Client: How does my starting minibinder sit on its target, a HEPN AbiU2-like domain-containing protein from Erythrobacteraceae?

Target: MSEPTPQEDYEKRLRRFVVMVHGQEGLIAKLAIFREVVRHYRERGDGLWEISPPLYFFARAMQTDVLLALARILEEKQRSWGNLEKFLDFSAANSGRIVWKNGQFSEAVAFKHKSALATHSDIIASIRGRRDKVIAHLDRKYFFDPEAVEDDFPLADEAMIALANEIIKILHEHERGVSDSWSFHLAEFYQIGVDNMIRSLEDIARQKKRGA

Starting design: SQALLNKLTWKFLKVYEKDVETGDYDKDRLAEIAFQMAAEARKLGQDRLLKFLIRLAWRIASVMSPDKRREVIERAYREFGDFIEENGLVPDDN

Modelled complex:
Amino acid sequence: MSEPTPQEDYEKRLRRFVVMVHGQEGLIAKLAIFREVVRHYRERGDGLWEISPPLYFFARAMQTDVLLALARILEEKQRSWGNLEKFLDFSAANSGRIVWKNGQFSEAVAFKHKSALATHSDIIASIRGRRDKVIAHLDRKYFFDPEAVEDDFPLADEAMIALANEIIKILHEHERGVSDSWSFHLAEFYQIGVDNMIRSLEDIARQKKRGA
Amino acid sequence: SQALLNKLTWKFLKVYEKDVETGDYDKDRLAEIAFQMAAEARKLGQDRLLKFLIRLAWRIASVMSPDKRREVIERAYREFGDFIEENGLVPDDN
């Protein structure tokens, strides 16, 4: 059985990350749904709860799902084979044997992307901590003192979104470099769908209130 | 109708999912479905969706050959020109 060339291996790895991000259940879809529900919550406050109580729970579930998707992509190098940092290291180590159709790939591109991720190091640490100590396993400290979670693993929605956008940008640069065709950013498509759903529920609630 | 728009939306997402998995994007088919969705969105008065679908068509065209890109742009103006001009939805240059 022959081993793949570095170019073939690079393209296969990249494709897996593009699927994890752009696929039907990928990071972009999850993030778009989460952001749109949060936007409606901020606009309506407790009014959204009165329109449809499950929407609050869906927002919280989507927040966790986004967190875990990020944790998977950014898993520690020693813990998994399929993490973004290993992909960047692989691409740097093989830079002389990776060919881009659009622009020139070099070790500097990989280092630029690693540096961009490093600007989010605190948020990455918080995501990993929450995964390990609170979500996948509830550590004794956080079982008895749930308020300590935010102190030890601060995670603002905006910071999580910024990290997600960085990952999307990094992978897009690789995809556009290696190929003449690339994925389309469909976030707004999902956001419009969520917006339409919430407005429909609002209309139903308004009709019931008038009918009552 | 909304039912037809929902069916086209699902069709688009199914084609896109397969293309994302393979990396071989069927740009002609994706553009065609996007235009069919746009026609339904216009009938339903869903202007936000129509704006997005036109921008999506621009994104798809940007990775097509020059001849195909022109065809997509010409079709968009032929079918939605008044809406495009009213909303400033000028195609991006490649």
């Amino acid at each position: 059985m022959s081993e793949p060339t570095p170019q073939e291996d690079y393209e296969k790895r990249l494709r897996r990350f593009v699927v994890m991000v752009h696929g039907q259940e990928g990071l972009i879809a999850k993030l778009a749904i989460f952001r749109e529900v949060v936007r409606h919550y901020r606009e309506r406050g407790d009014g959204l709860w009165e329109i449809s109580p499950p929407l609050y729970f869906f927002a919280r579930a989507m927040q966790t799902d986004v967190l875990l998707a990020l944790a998977r992509i950014l898993e520690e190098k020693q813990r998994s084979w399929g993490n973004l940092e290993k992909f960047l290291d692989f691409s740097a180590a093989n830079s002389g044997r990776i060919v881009w159709k659009n622009g020139q790939f070099s070790e500097a591109v990989a280092f630029k992307h690693k540096s961009a991720l490093a600007t989010h190091s605190d948020i990455i640490a918080s995501i990993r901590g929450r995964r390990d100590k609170v979500i996948a396993h509830l550590d004794r400290k956080y079982f008895f003192d749930p308020e300590a979670v935010e102190d030890d693993f601060p995670l603002a929605d905006e910071a999580m979104i910024a990290l997600a956008n960085e990952i999307i940008k990094i992978l897009h640069e690789h995809e556009r470099g290696v190929s003449d065709s690339w994925s389309f950013h469909l976030a707004e498509f999902y956001q419009i769908g969520v917006d339409n759903m919430i407005r429909s529920l609002e209309d139903i609630a308004r009709q019931k209130k008038r009918g009552a | 109708s909304q039912a037809l728009l929902n069916k086209l939306t699902w069709k688009f997402l199914k084609v896109y999912e397969k293309d994302v998995e393979t990396g071989d994007y069927d740009k002609d088919r994706l553009a065609e479905i996007a235009f069919q969705m746009a026609a339904e969105a216009r009938k339903l008065g869903q202007d936000r969706l129509l704006k997005f679908l036109i921008r999506l068509a621009w994104r798809i065209a940007s990775v097509m050959s020059p001849d195909k890109r022109r065809e997509v742009i010409e079709r968009a103006y032929r079918e939605f020109g008044d809406f495009i001009e009213e909303n400033g939805l000028v195609p991006d240059d490649n």

Consultant: All structures and binding outcomes here are computed predictions, with nothing measured experimentally. The binder mainly uses helices 1 and 3 to cover a hydrophobic stretch of the target: F184, L186, F189 and I192. Around it, binder E21, R48 and R55 form salt bridges. This is our working design until a step improves on it.

Client: Binder L13 rests on target F189, while Y16 touches target L186 and F184, hydrogen bonding to the latter's backbone. What do L13A and Y16K do?

Consultant: The modelled interaction gets weaker. K16 keeps the backbone bond but leaves target L186, and A13 falls short of F189. Lost hydrophobic contact is the likely cost.

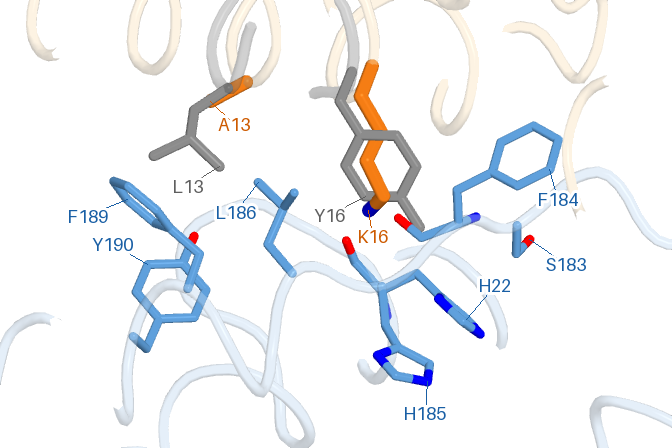
L13A and Y16K near target F184, L186 and F189, with old side chains gray, new ones orange and target residues blue. Only one of the repeated predictions is pictured each time, with dashes for its possible hydrogen bonds; the text goes by what most predictions agree on, which may be fewer bonds.

Client: What about R48H with F52K? R48 forms salt bridges with target E36, E188 and D195, and F52 lies against target E188, F189 and I192.

Consultant: This pair weakens the modelled interaction. H48 hydrogen bonds to target R199, and K52 pairs with target E36 but sits near positively charged R39. These contacts probably cannot replace the ring and the arginine's bridges.

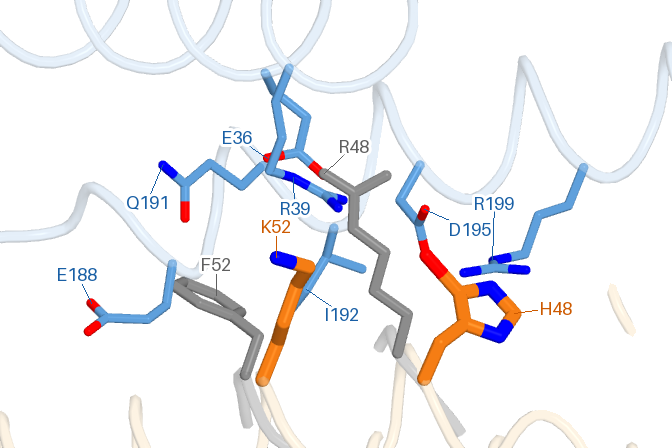
R48H and F52K near target E36, R39 and R199, with the old binder laid onto the new pose.

Client: Binder Y25 hydrogen bonds to target R15 and E175. Suppose Y25Q comes with Y16L, replacing the ring over target F184 and L186?

Consultant: The modelled interaction is about the same, so neither is kept. L16 still touches target L186, while Q25 bonds to target S181 and the W182 backbone. Neither tyrosine appears indispensable.

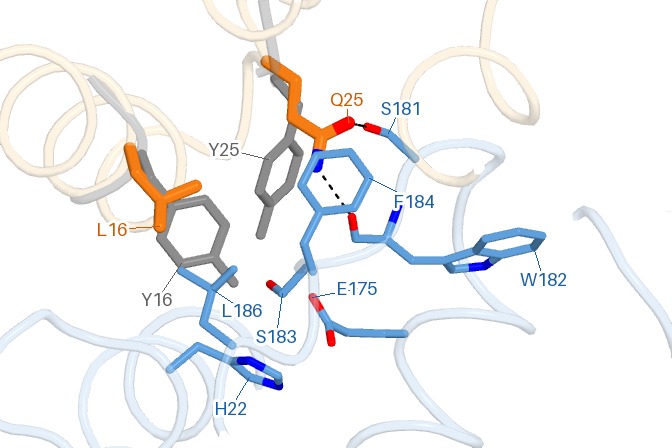
Y16L and Y25Q beside target S181, W182, F184 and L186.

Client: And Y25F alone, removing the hydroxyl that reaches target R15 and E175?

Consultant: Little changes in the modelled interaction, and Y25 stays. F25 lies along target S181 through F184, suggesting that the hydroxyl's bonds add little or that ring contact compensates.

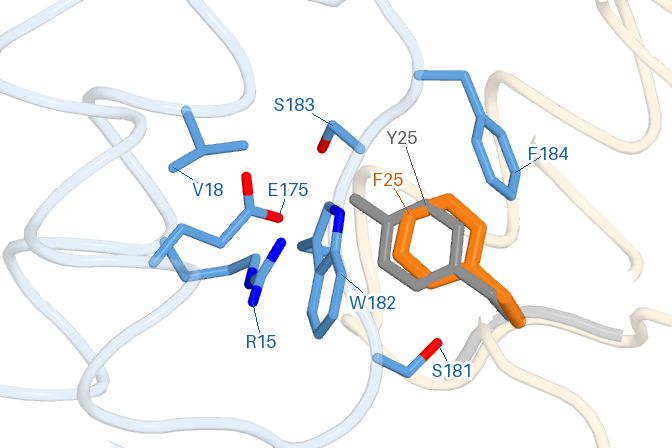
Y25F with target R15, E175 and S181 through F184.

Client: Binder V20 nestles among target V18, V19 and H22. How does V20Y fare with R48M, at the arginine bridging the target's acidic residues?

Consultant: The modelled interaction becomes far weaker. Y20 bonds to target S183 but leaves V19, M48 finds no lasting partner, and binder Y25 loses its hydrogen bonds. Crowding and lost charge pairing could both contribute.

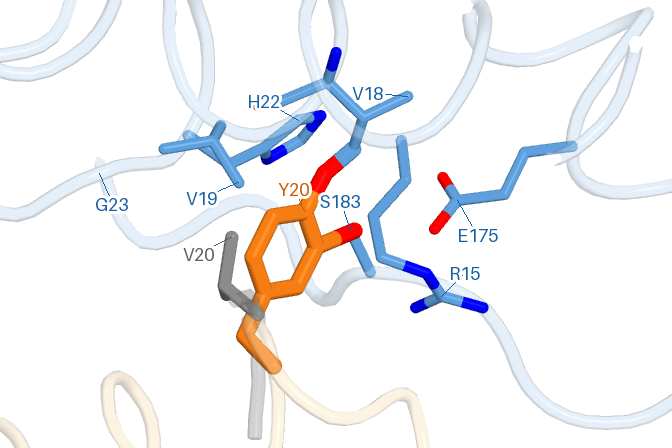
V20Y among target V18, V19, H22 and S183.

Client: What if Y25V and F52K replace the rings beside target W182 and F189, respectively?

Consultant: That gives a much weaker modelled interaction. V25 only grazes the target, and K52 retains just target I192. Binder L49 also loses target F189, so removing both rings may loosen separate parts of the interface at once.

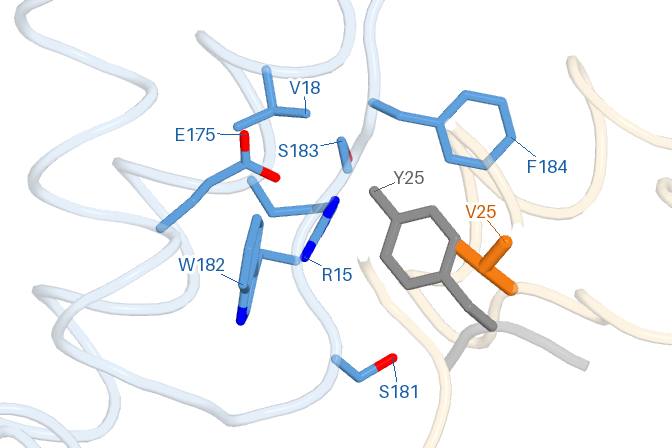
Y25V near target S181, W182 and F184.

Client: Does the single substitution L13I matter, where leucine meets target F189?

Consultant: Yes, the modelled interaction weakens. I13 still touches target F189, but binder R48, L56 and R59 lose contacts. Branching nearer the backbone may shift how the helices sit, so shape seems to matter as well as hydrophobicity.

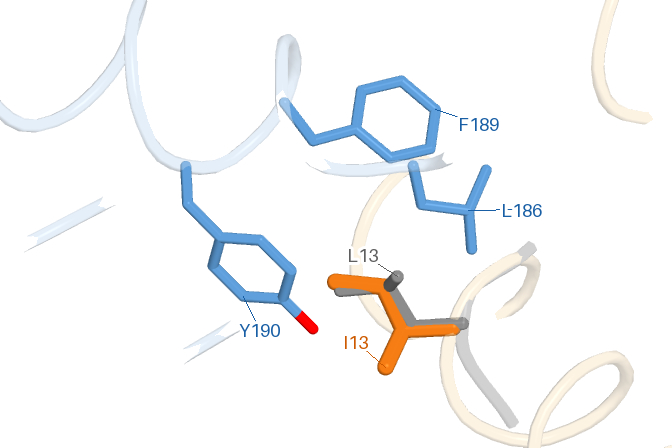
L13I beside target L186, F189 and Y190.

Client: Binder T9 and L13 both touch target F189. What happens with T9D and L13Y?

Consultant: The modelled interaction comes out weaker. Both retain target F189, and Y13 adds Y190, so the contacts do not explain it. Placing a charge beside a hydrophobic ring is one possible cost.

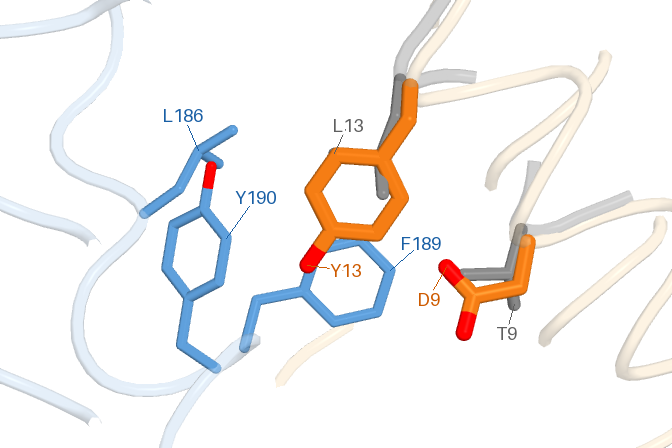
T9D and L13Y around target F189 and Y190.

Client: On helix 3, V63 leans against target S181, W182 and F184. What does V63Q do?

Consultant: The modelled interaction gets stronger, and V63Q enters the working design. Q63 stays against target W182 and F184 while hydrogen bonding to the W182 backbone. Its longer, amide-tipped side chain probably suits the available backbone of this loop.

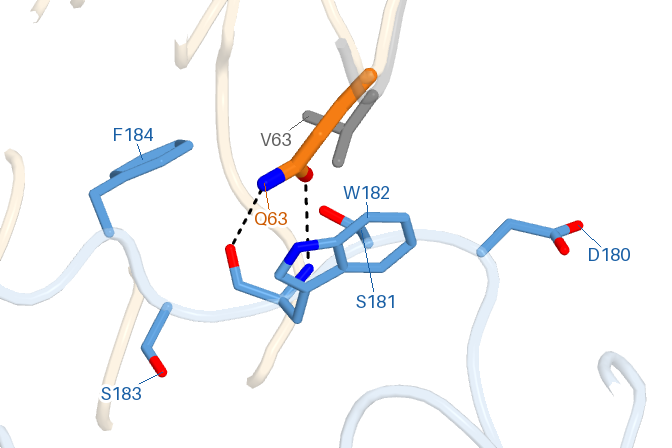
V63Q beside target S181, W182 and F184.

Client: How about Y16H with E17V? Y16 bonds to the target's F184 backbone, and E17 touches target Q24.

Consultant: The modelled interaction holds roughly level, so the working design stands. H16 preserves the backbone bond and contact with target L186, and V17 meets target G23 and Q24. Each seems to cover its predecessor's role.

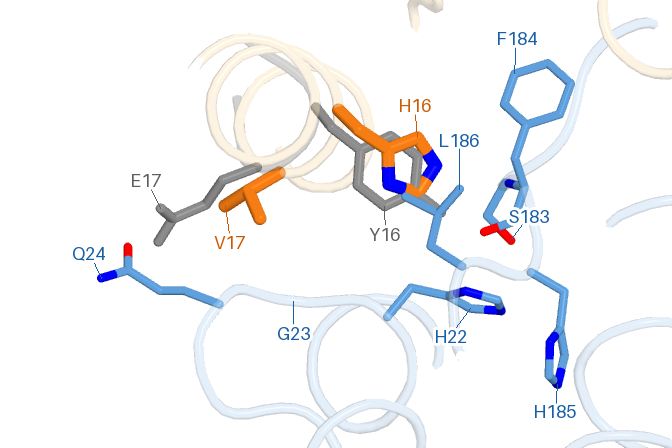
Y16H and E17V with target G23, Q24, F184 and L186.

Client: Binder L30 touches target F184, and F52 covers target E188, F189 and I192. What follows from L30I with F52L?

Consultant: A weaker modelled interaction. Both keep those partners, but binder L49 loses target I192 and binder L56 loses target L186. The new shapes may disturb neighbouring packing, though either substitution could be responsible.

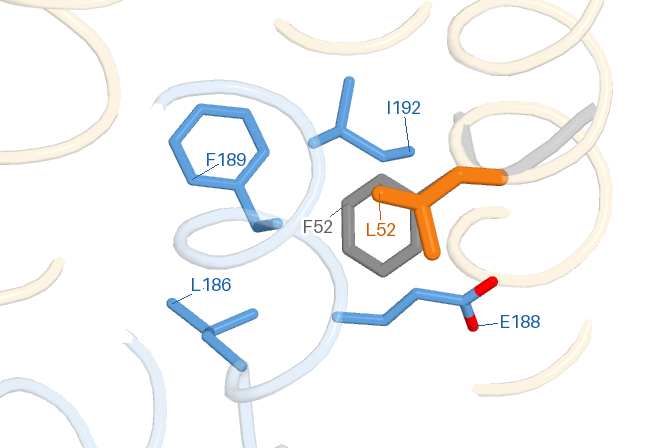
F52L among target L186, E188, F189 and I192.

Client: And F12L with L13N, where F12 contacts target L186 and L13 contacts target F189?

Consultant: Here the modelled interaction loses strength. L12 has no stable contact, N13 merely brushes the target, and binder M37 and L49 come away from target F189. A small polar amide is probably a poor partner for that ring.

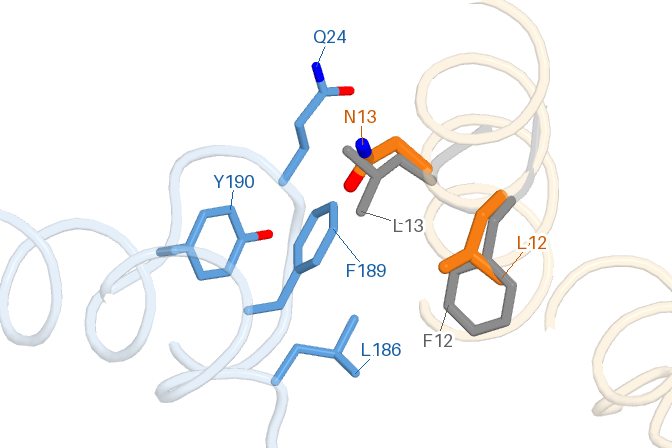
F12L and L13N near target L186, F189 and Y190.

Client: Binder G23, in a loop, skims target R15 and S181, while L49 sits against target F189 and I192. What do G23L and L49Y give?

Consultant: They leave the modelled interaction far weaker. L23 reaches target R15, V18 and E175, and Y49 keeps the leucine's partners, but binder V20, E21 and Y25 lose polar links to target R15 and R16. Added bulk or lost glycine flexibility may displace that edge.

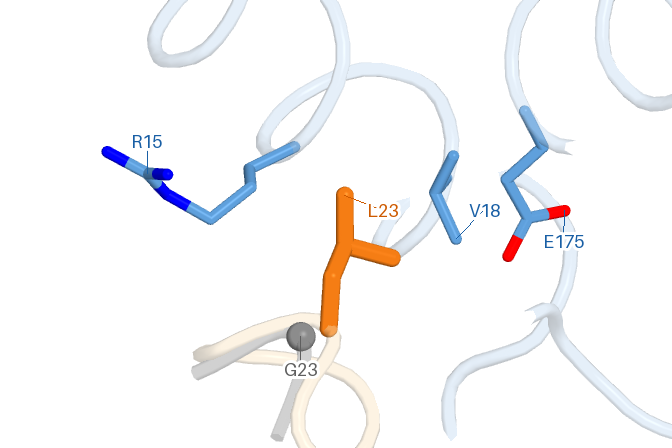
Binder G23L beside target R15, V18 and E175.

Client: In the working design, R59 only brushes target F184 and H185. What about R59N?

Consultant: The modelled interaction is essentially unchanged, and R59 stays for this step. N59 makes just glancing contact with target F184, so one marginal contact apparently replaces another.

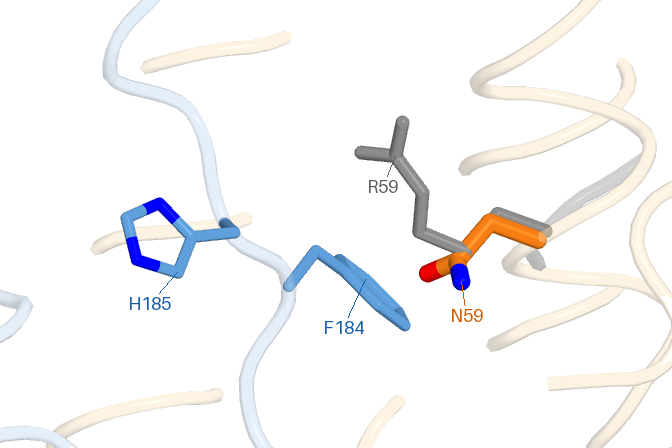
R59N near target F184 and H185.

Client: Binder E17 touches target Q24, while A34 on helix 2 has no persistent target contact. How do E17F and A34V fare?

Consultant: Together they strengthen the modelled interaction, and both join the working design. F17 lies over target G23 and Q24, while V34 remains off the interface. The ring may cover that surface better, or valine may steady the binder's helices; this step cannot separate them.

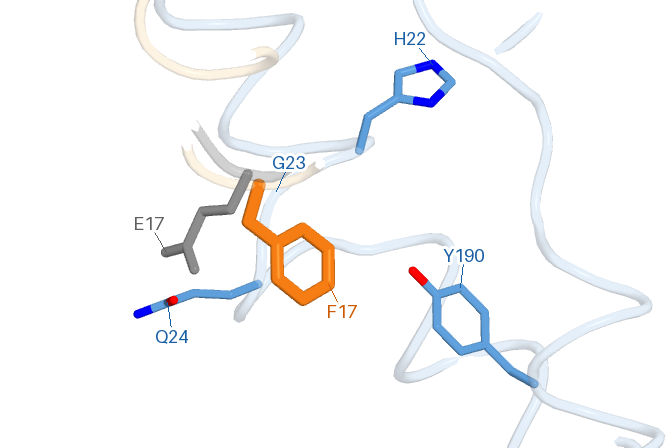
E17F with target H22, G23, Q24 and Y190.

Client: Now F52 touches target L186, E188, F189 and I192, and Q63 bonds to target S181 and the W182 backbone. What of F52L with Q63F?

Consultant: The modelled interaction turns weaker. L52 loses target L186 and I192, and F63 rests on the loop without those hydrogen bonds. Both losses plausibly count.

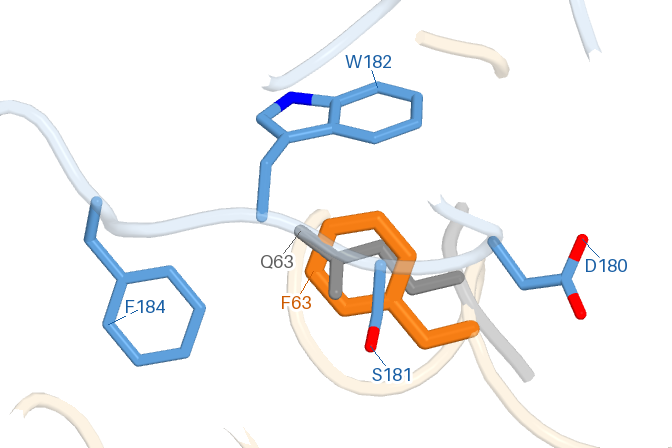
Q63F beside target S181, W182 and F184.

Client: What if T9S accompanies R59N? T9 touches target F189, and R59 grazes target F184.

Consultant: The result is a stronger modelled interaction, so both are carried forward. S9 keeps target F189, N59 hydrogen bonds to target W182, and binder F12 gains target F184 and L186. R59N alone makes no clear difference on the earlier working design, so the gain may depend on T9S or the intervening substitutions.

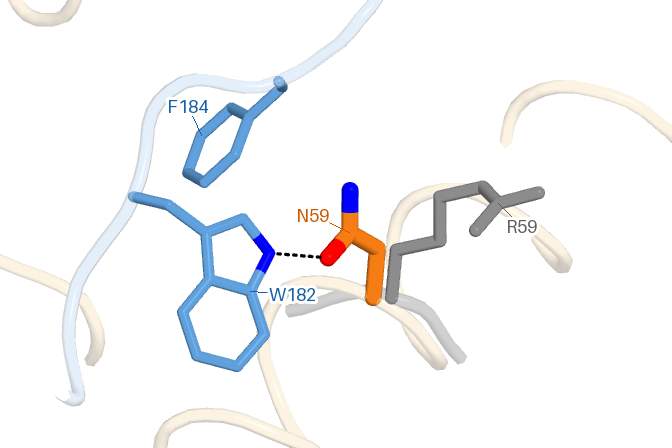
R59N beside target W182 and F184.

Client: Which design comes out best overall?

Consultant: The one carrying T9S, E17F, A34V, R59N and V63Q. Its modelled interaction is far stronger than the starting design's, and its interface is predicted with confidence.

Final design: SQALLNKLSWKFLKVYFKDVETGDYDKDRLAEIVFQMAAEARKLGQDRLLKFLIRLAWNIASQMSPDKRREVIERAYREFGDFIEENGLVPDDN

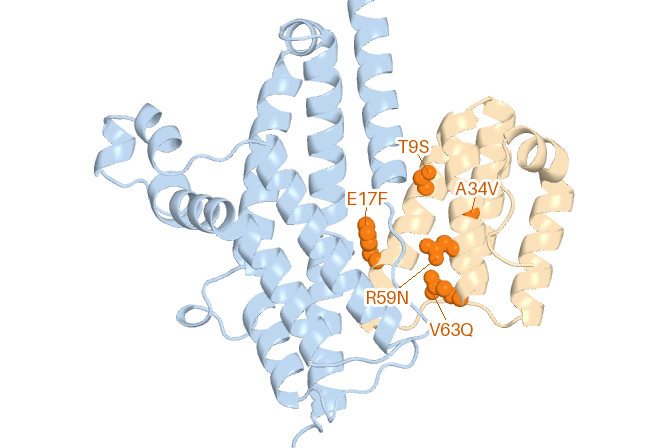
The whole final complex, with the target pale blue, the binder pale orange and side chains that differ from the start as orange spheres.

Client: So what does this target want from a binder?

Consultant: The predictions favor a closely fitted hydrophobic surface over target F184, L186, F189 and I192, supplied by binder residues including F12, L13, L49, F52 and L56. Leucine at 13 has the clearest support, since even isoleucine does worse. Every step replacing F52 or R48 also loses ground, though always alongside another substitution.

Around that core, they favor neutral amides at binder 63 and possibly 59, hydrogen bonding to target W182, with salt bridges retained from binder R48 and R55 to target E188 and from binder E21 to target R16. Binder F17 with V34, and S9 with N59, are supported as pairs, while positions 16 and 25 tolerate some variety.

They argue against shrinking binder 13 or 52, making either polar, or removing the charge at 48. Extra bulk at binder 20, 23 or 49 also looks best avoided, although that evidence comes only from paired substitutions.